Nanobody recognition of a helix and strand on a SPOR domain

A protein surface that mixes charged side chains, hydrocarbon and exposed backbone sets its partner a difficult task: to cover the nonpolar parts while compensating polar groups for the water they lose. Such a surface occurs on a SPOR domain-containing protein from Hyphomicrobiales, here the target of a 119-residue nanobody. Every structure and binding outcome below comes from computation rather than experiment.

Target sequence: MKAEKAAVPKAKDDQTASINSSNGALGYVAVLSSQKTRVDALKAFADAQQKHPDVLGTKTPDVQEANLGDKGMWYRAVVGPPGSREAAANLCGQLKSAGYNGCWVSAY

Starting nanobody: QVQLVESGGGLVQPGGSLRLSCAASGSSFIIFLMGWYRQAPGEQRESVASMIIGVPAIYADSVKGRFTISRDNAKNTVALQMNSLKPEDTAVYYCHAFGTYGRKNRHYWGQGTQVTVSS

Computed backbone of the complex, before any changes:
């Protein structure tokens, strides 16, 4: 019997994806901020990108919805696209070195 | 679904001007952000300018004062007025939109339009 390691299905888009699954779990992202609206999350990303173009100038925004129960729905400004945990951690390290505090890594 | 249609690229001398435009078309789509990225040969694609609904325009430092982004939210169109063009502005310019479709996040990109600034 051959080894049972299953290959992860390849993403149909080749542009920026590093890991994908058929059920939408896409890997890890760097989270920059949590906001009450999607628009505010996008604004937070854009402000960070403008202040730190060496780190974020090639990145695109994304928004992760987080239902925190009694605290309601929150919208996280995240750096797209999802990738490895290490890639997200390296990005947060670069941002911290550039003076951006509050970056952390989340599953997407 | 949504399609982005770009126009306005071309060849221009240093100091000249071009106006790019981009229209998003489709149904059941809410666009929160439209903007422009550019990619020079051998370089990574970089953000140039963006507009979020209800938020003032945001620009890369390298283009501030020379480029102006404008947006018609009712028509989901965005334009980039590029003045005082330099050879360093030579790149393929991509229209970008971010929004939701069916409650899922979606990124849309145009096919790109070439801008060449050459003496």
């Amino acid at each position: 019997m051959k080894a049972e390691k299953a290959a992860v299905p390849k993403a149909k888009d080749d542009q920026t994806a590093s890991i994908n699954s058929s059920n939408g779990a896409l890997g890890y992202v760097a989270v920059l901020s949590s906001q009450k609206t999607r628009v505010d999350a996008l604004k937070a990303f854009a402000d960070a990108q403008q202040k730190h173009p060496d780190v974020l100038g090639t990145k695109t925004p994304d928004v992760q919805e987080a239902n925190l129960g009694d605290k309601g729905m929150w919208y996280r400004a995240v750096v797209g696209p999802p990738g490895s945990r290490e890639a997200a951690a390296n990005l947060c390290g670069q941002l911290k070195s550039a003076g951006y505090n509050g970056c952390w890594v989340s599953a997407y | 679904q949504v399609q982005l249609v770009e126009s306005g690229g071309g060849l221009v001398q240093p100091g000249g001007s071009l106006r790019l435009s981009c229209a998003a078309s489709g149904s059941s789509f809410i666009i929160f952000l439209m903007g422009w990225y550019r990619q020079a040969p051998g370089e990574q694609r970089e953000s140039v300018a963006s507009m979020i609904i209800g938020v003032p325009a945001i620009y890369a430092d390298s283009v501030k004062g020379r480029f102006t982004i404008s947006r018609d939210n009712a028509k989901n169109t965005v334009a980039l007025q590029m003045n005082s063009l330099k050879p360093e502005d030579t790149a393929v310019y991509y229209c970008h939109a971010f929004g939701t479709y069916g409650r899922k996040n979606r990124h849309y990109w145009g096919q790109g339009t070439q801008v060449t600034v050459s003496s």

Numbering runs sequentially along each chain and follows no antibody convention. A target helix presents R38, V39, L42, K43, A46, D47 and Q50, and a following loop leads into a strand bearing P61, D62 and V63. The nanobody meets the helix with its binding loops CDR1 and CDR2, while CDR3 spans helix and strand, and framework residues lie along target G57 to T60. Each step mutates the baseline, the best design up to that point.

In step 1, I58V+F98S is tested, and it is predicted to come out far behind the baseline. Binder I58 in CDR2 rests against target A46 and Q50, while F98 in CDR3 reaches across target L42, D62 and V63. The variant cannot be placed reliably on the target. Losing an aromatic ring between helix and strand is a plausible cause, although the shorter valine may contribute. Neither mutation is kept.

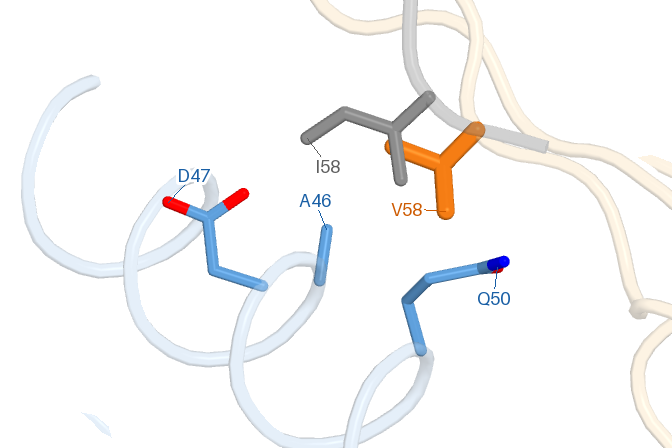
Binder I58V near target A46, D47 and Q50, with the old side chain gray, the new one orange and target residues blue. Throughout, dashed lines are the polar contacts of just the one model drawn; only those that persist from model to model count as bonds in the text.

Step 2 grafts F32W+N105L onto the baseline, which greatly loosens its predicted grip. Binder F32 in CDR1 lies against target R38, V39 and L42, and N105 in CDR3 hydrogen-bonds to target D62 and the V63 backbone. No dependable arrangement emerges for the variant. Leucine cannot make side-chain hydrogen bonds and tryptophan may crowd the helix, so either could be responsible. Both are dropped.

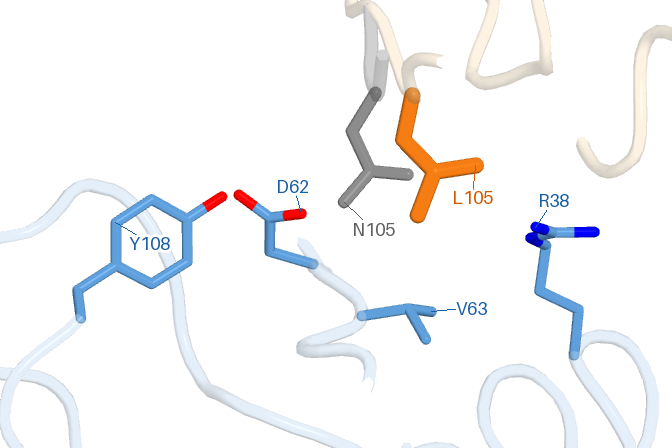
Binder N105L beside target R38, D62 and V63.

In the L33K+N105R variant of step 3, the modelled interaction is severely weakened. Binder L33 in CDR1 originally touches target L42, and lysine brings a charge to that nonpolar contact. Arginine might seem to suit target D62, but it may be too long to reproduce the hydrogen bonds of N105. With the variant's placement uncertain, both explanations are conjecture, and the starting design remains the baseline.

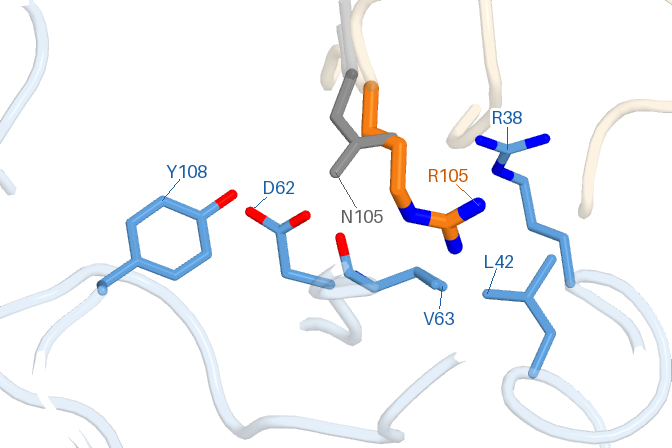
Binder N105R, laid onto the earlier design's pose, with target R38, L42, D62 and V63.

As a result of I58R+K104R in step 4, predicted affinity increases. Binder R58 lies against target A46 and Q50 as isoleucine did, a role open to arginine because its charged tip sits on a hydrocarbon stem. Position 104 in CDR3 makes no lasting contact as either lysine or arginine. The contacts do not explain the gain, and both mutations enter the baseline together.

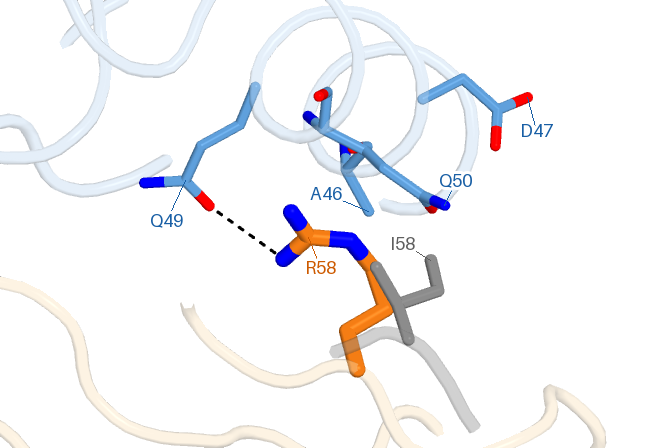
Binder I58R beside target A46, D47, Q49 and Q50.

For binding to the target, F32D in step 5 is computed to be beneficial. Aspartate gives up the ring's contact with target V39, stays against R38 and L42, and forms a salt bridge with R38. Elsewhere, binder T100 changes from resting on R38 to hydrogen-bonding with it, I52 reaches target K43, and the Y59 backbone bonds to target Q50. Pairing with the arginine's charge appears to be worth more than covering it with a ring. D32 is carried forward.

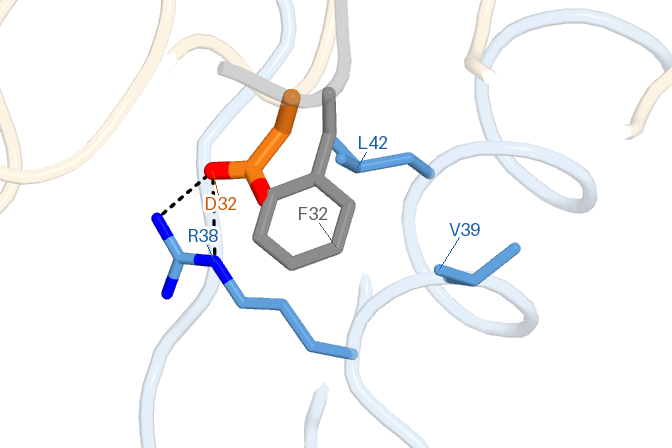
Binder F32D beside target R38, V39 and L42.

With D32Y+R58V present in step 6, the nanobody's hold is expected to loosen sharply. Tyrosine regains contact with target V39 but forfeits the R38 salt bridge. In the current baseline, binder R58 covers target A46 and Q50 and also pairs with D47, despite the nearby positive charge of K43; valine touches only Q50. The nanobody shifts, losing the hydrogen bonds from its Y59 and T100. The damage cannot be divided between the mutations, and neither is retained.

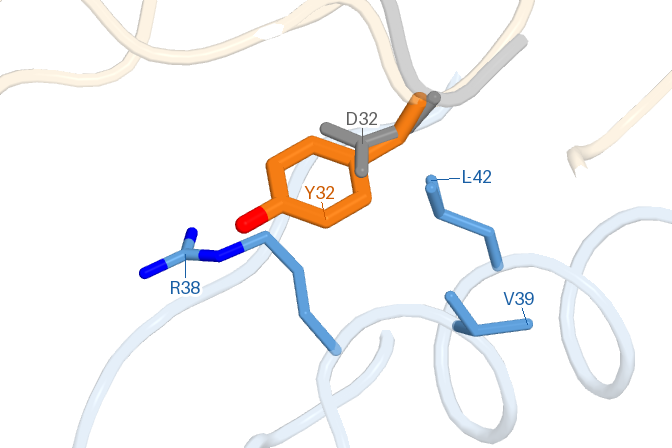
Binder D32Y beside target R38, V39 and L42.

If T100P+N105Y is tested, as in step 7, the prediction is that it comes out behind the baseline. Proline still touches target R38 but loses threonine's hydrogen bond. Binder N105, which now bonds to target R38 as well as D62 and the V63 backbone, gives way to a tyrosine that lies against R38, V63 and E65 and bonds to E65. The new contacts apparently fail to repay the loss of the compact polar network, and the baseline stands.

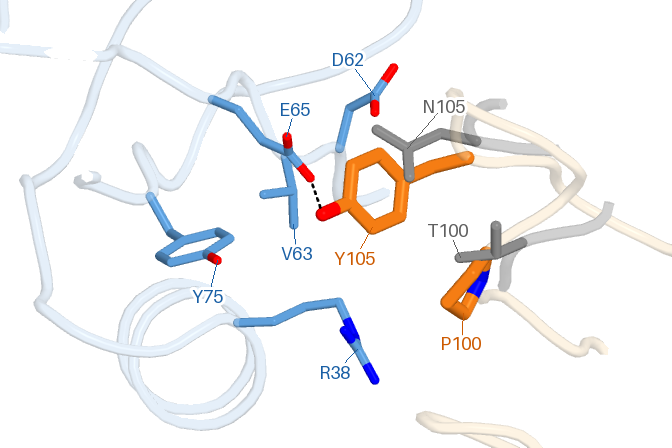
Binder T100P+N105Y with target R38, D62, V63, E65 and Y75.

Grafting R58N onto the baseline in step 8 greatly loosens its computed grip. Asparagine remains against target A46 and Q50 and hydrogen-bonds to D47 and Q50, while binder K64 gains a contact with Q50. The salt bridge to D47 disappears, however, along with arginine's long stem. A short, neutral amide seems a poor substitute here even when its hydrogen bonds find partners, so R58 stays.

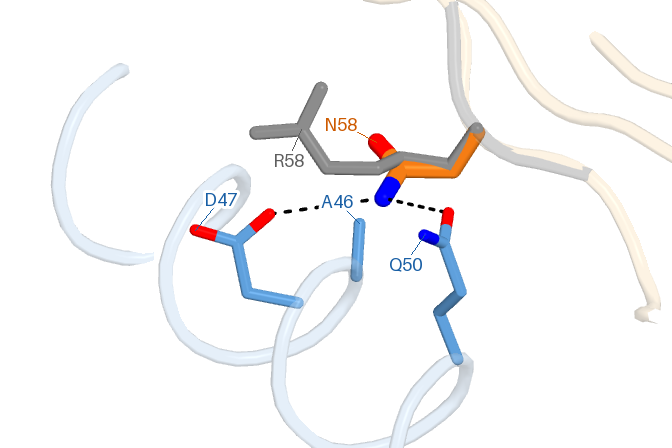
Binder R58N with target A46, D47 and Q50, the old binder laid onto the new pose.

In the G99P variant of step 9, the predicted interaction is much weaker. Binder G99 in CDR3 only grazes target R38, yet the proline variant has no trustworthy bound arrangement. Glycine allows backbone angles that proline forbids, so the mutation probably distorts the loop carrying F98 and N105. Glycine is retained.

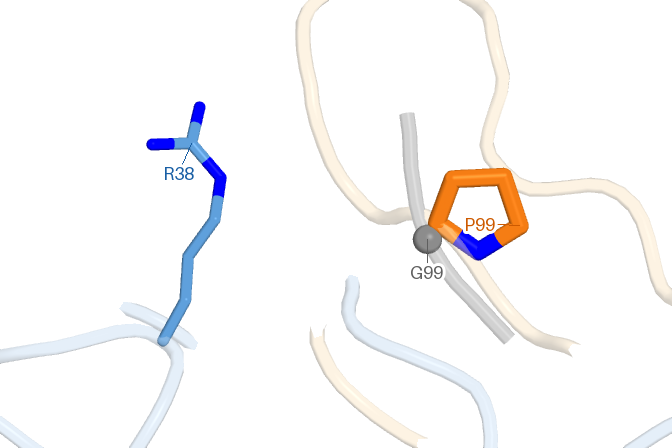
Binder G99P beside target R38.

As a result of I52V+R58F in step 10, modelled affinity increases. In CDR2, the smaller V52 keeps its contact with target L42 and withdraws from K43. Binder F58 spreads over target A46, D47 and Q50, giving up the salt bridge but also removing a positive charge from the vicinity of K43. This comparison alone cannot say which change matters, and both join the baseline.

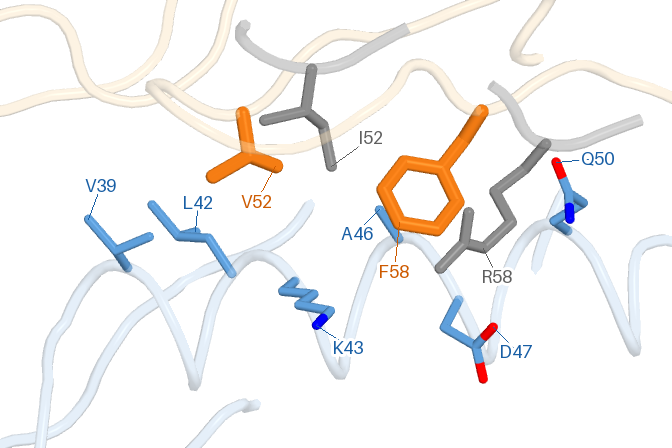
Binder I52V+R58F with target V39, L42, K43, A46, D47 and Q50.

For predicted binding, F58R in step 11 is essentially inconsequential. Arginine covers target A46 and Q50 and restores both the D47 salt bridge and the like charge near K43, a combination apparently worth about as much as the ring. Because this variant differs from the previous baseline only by I52V, it points indirectly to valine as the source of the gain in step 10. The baseline keeps F58.

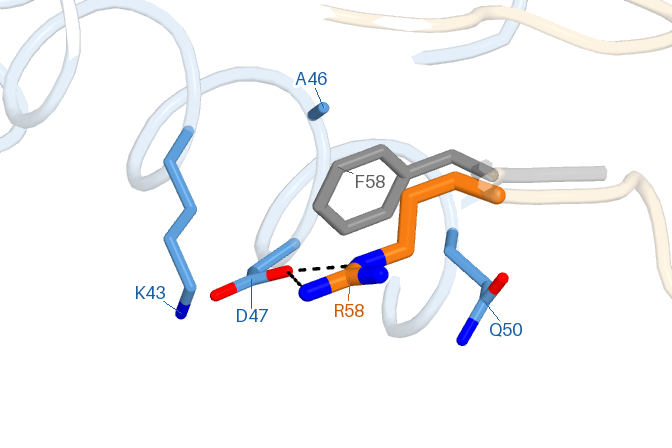
Binder F58R beside target K43, A46, D47 and Q50.

With F58R+R103G present in step 12, the nanobody's hold is expected to stay about the same. Binder position 58 again trades ring contact for a salt bridge with target D47. Position 103 in CDR3 has no persistent partner before or after mutation, which suggests that its arginine contributes little to recognition. Neither change is adopted.

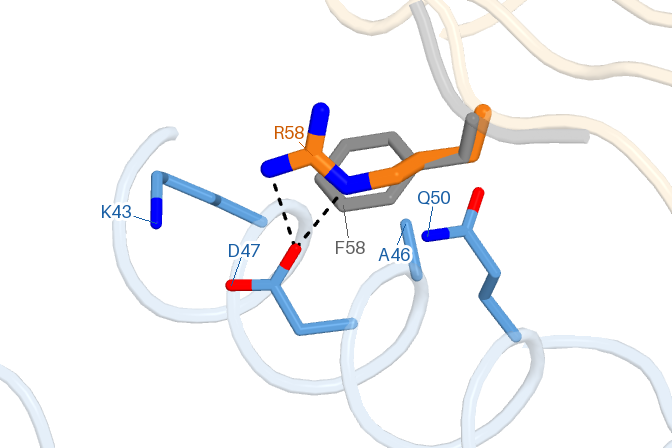
Binder F58R, from the F58R+R103G variant, with target K43, A46, D47 and Q50.

When D32P+F98V is tested in step 13, it is predicted to fall far behind the baseline. Proline removes the carboxylate that pairs with target R38, and valine lacks the reach of the ring that spans target L42, D62 and V63. The variant's position on the target is unresolved, and either loss could account for the result. Both mutations are discarded.

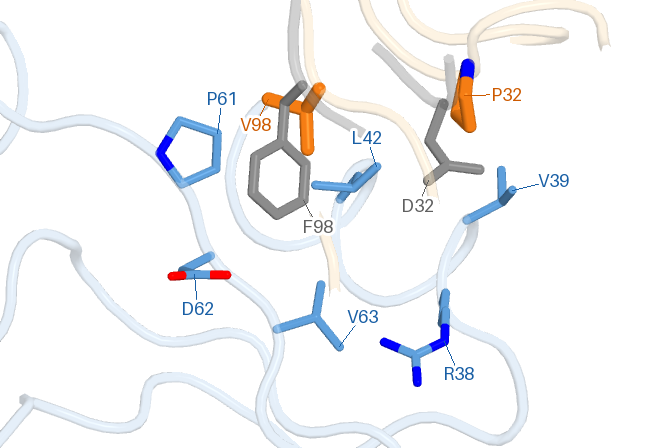
Binder D32P+F98V with target R38, V39, L42, P61, D62 and V63.

Grafting R103G+R106Y onto the baseline in step 14 leaves its modelled grip roughly unchanged. Neither CDR3 position engages the target consistently, with the old side chains or the new. The nanobody does shift on the target, but without evident gain or cost, and the baseline is kept.

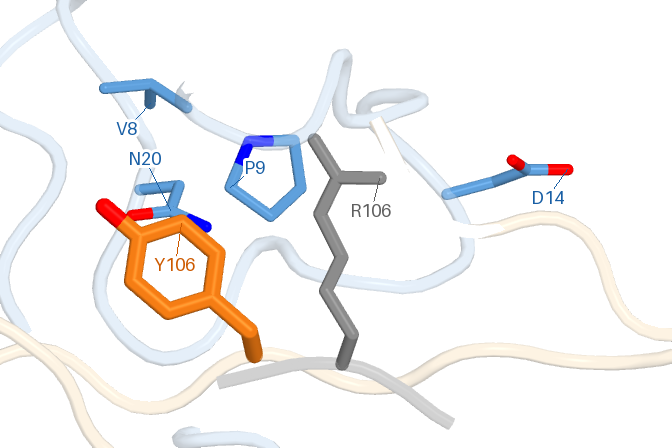
Binder R106Y with target V8, P9, D14 and N20.

In the T100V+R103G variant of step 15, the computed interaction is preserved. In this baseline binder T100 only brushes target R38, and the similarly shaped valine does likewise, so the threonine hydroxyl appears dispensable here. Binder position 103 again has no stable contact. The mutations are not carried forward.

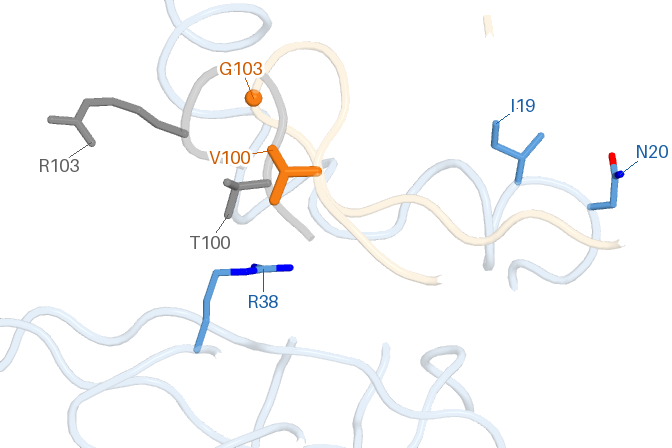
Binder T100V+R103G with target I19, N20 and R38.

As a result of F98V+G99R in step 16, predicted affinity decreases steeply. The binder loses its ring against target L42, D62 and V63, and a bulky cation replaces the glycine at the edge of target R38. No reliable complex is obtained, so lost packing, crowding and charge repulsion all remain possible causes. The baseline is unchanged.

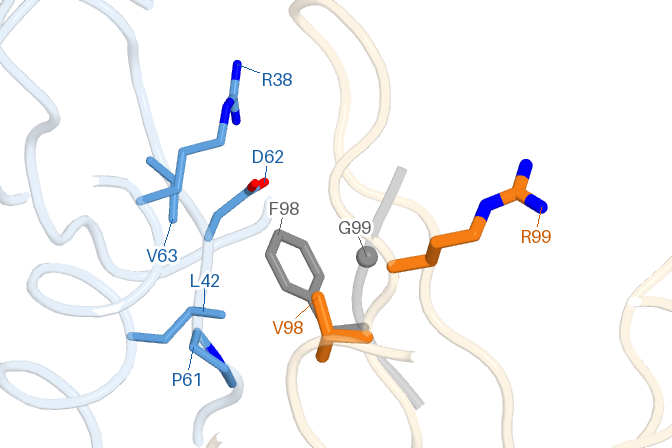
Binder F98V+G99R with target R38, L42, P61, D62 and V63.

The best design overall is the one reached in step 10. It differs from the starting nanobody by F32D+I52V+I58F+K104R and is predicted to bind far better, with a confidently modelled interface.

Final nanobody: QVQLVESGGGLVQPGGSLRLSCAASGSSFIIDLMGWYRQAPGEQRESVASMVIGVPAFYADSVKGRFTISRDNAKNTVALQMNSLKPEDTAVYYCHAFGTYGRRNRHYWGQGTQVTVSS

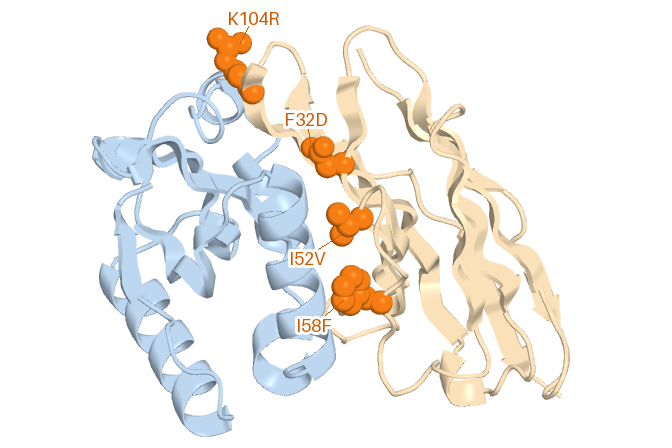
The final complex, with the target pale blue, the binder pale orange and the side chains that differ from the start as orange spheres.

The predictions favor a binder that meets the target helix with a matching charge at one end and nonpolar surface along its length. Aspartate at binder position 32 pairs with target R38, and valines at 52 and 55 rest on target L42 and K43. Position 58 appears to need a large side chain over target A46 and Q50: phenylalanine and arginine serve about equally, whereas asparagine does much worse.

Toward the strand, they favor keeping the binder's aromatic F98, flexible G99 and hydrogen-bonding N105, although 98 and 105 are only ever changed alongside another position. Binder Y37, Q44, S47, H107 and W109 complete the modelled interface along target G57 to P61, and their alternatives are untested. Binder positions 103 and 106 tolerate the replacements tried, and 100 accepts valine. The changes to avoid, on these predictions, are proline at 99 and a short amide at 58 and, less certainly, a small side chain at 98, a larger or nonpolar one at 105, and loss of the negative charge facing target R38.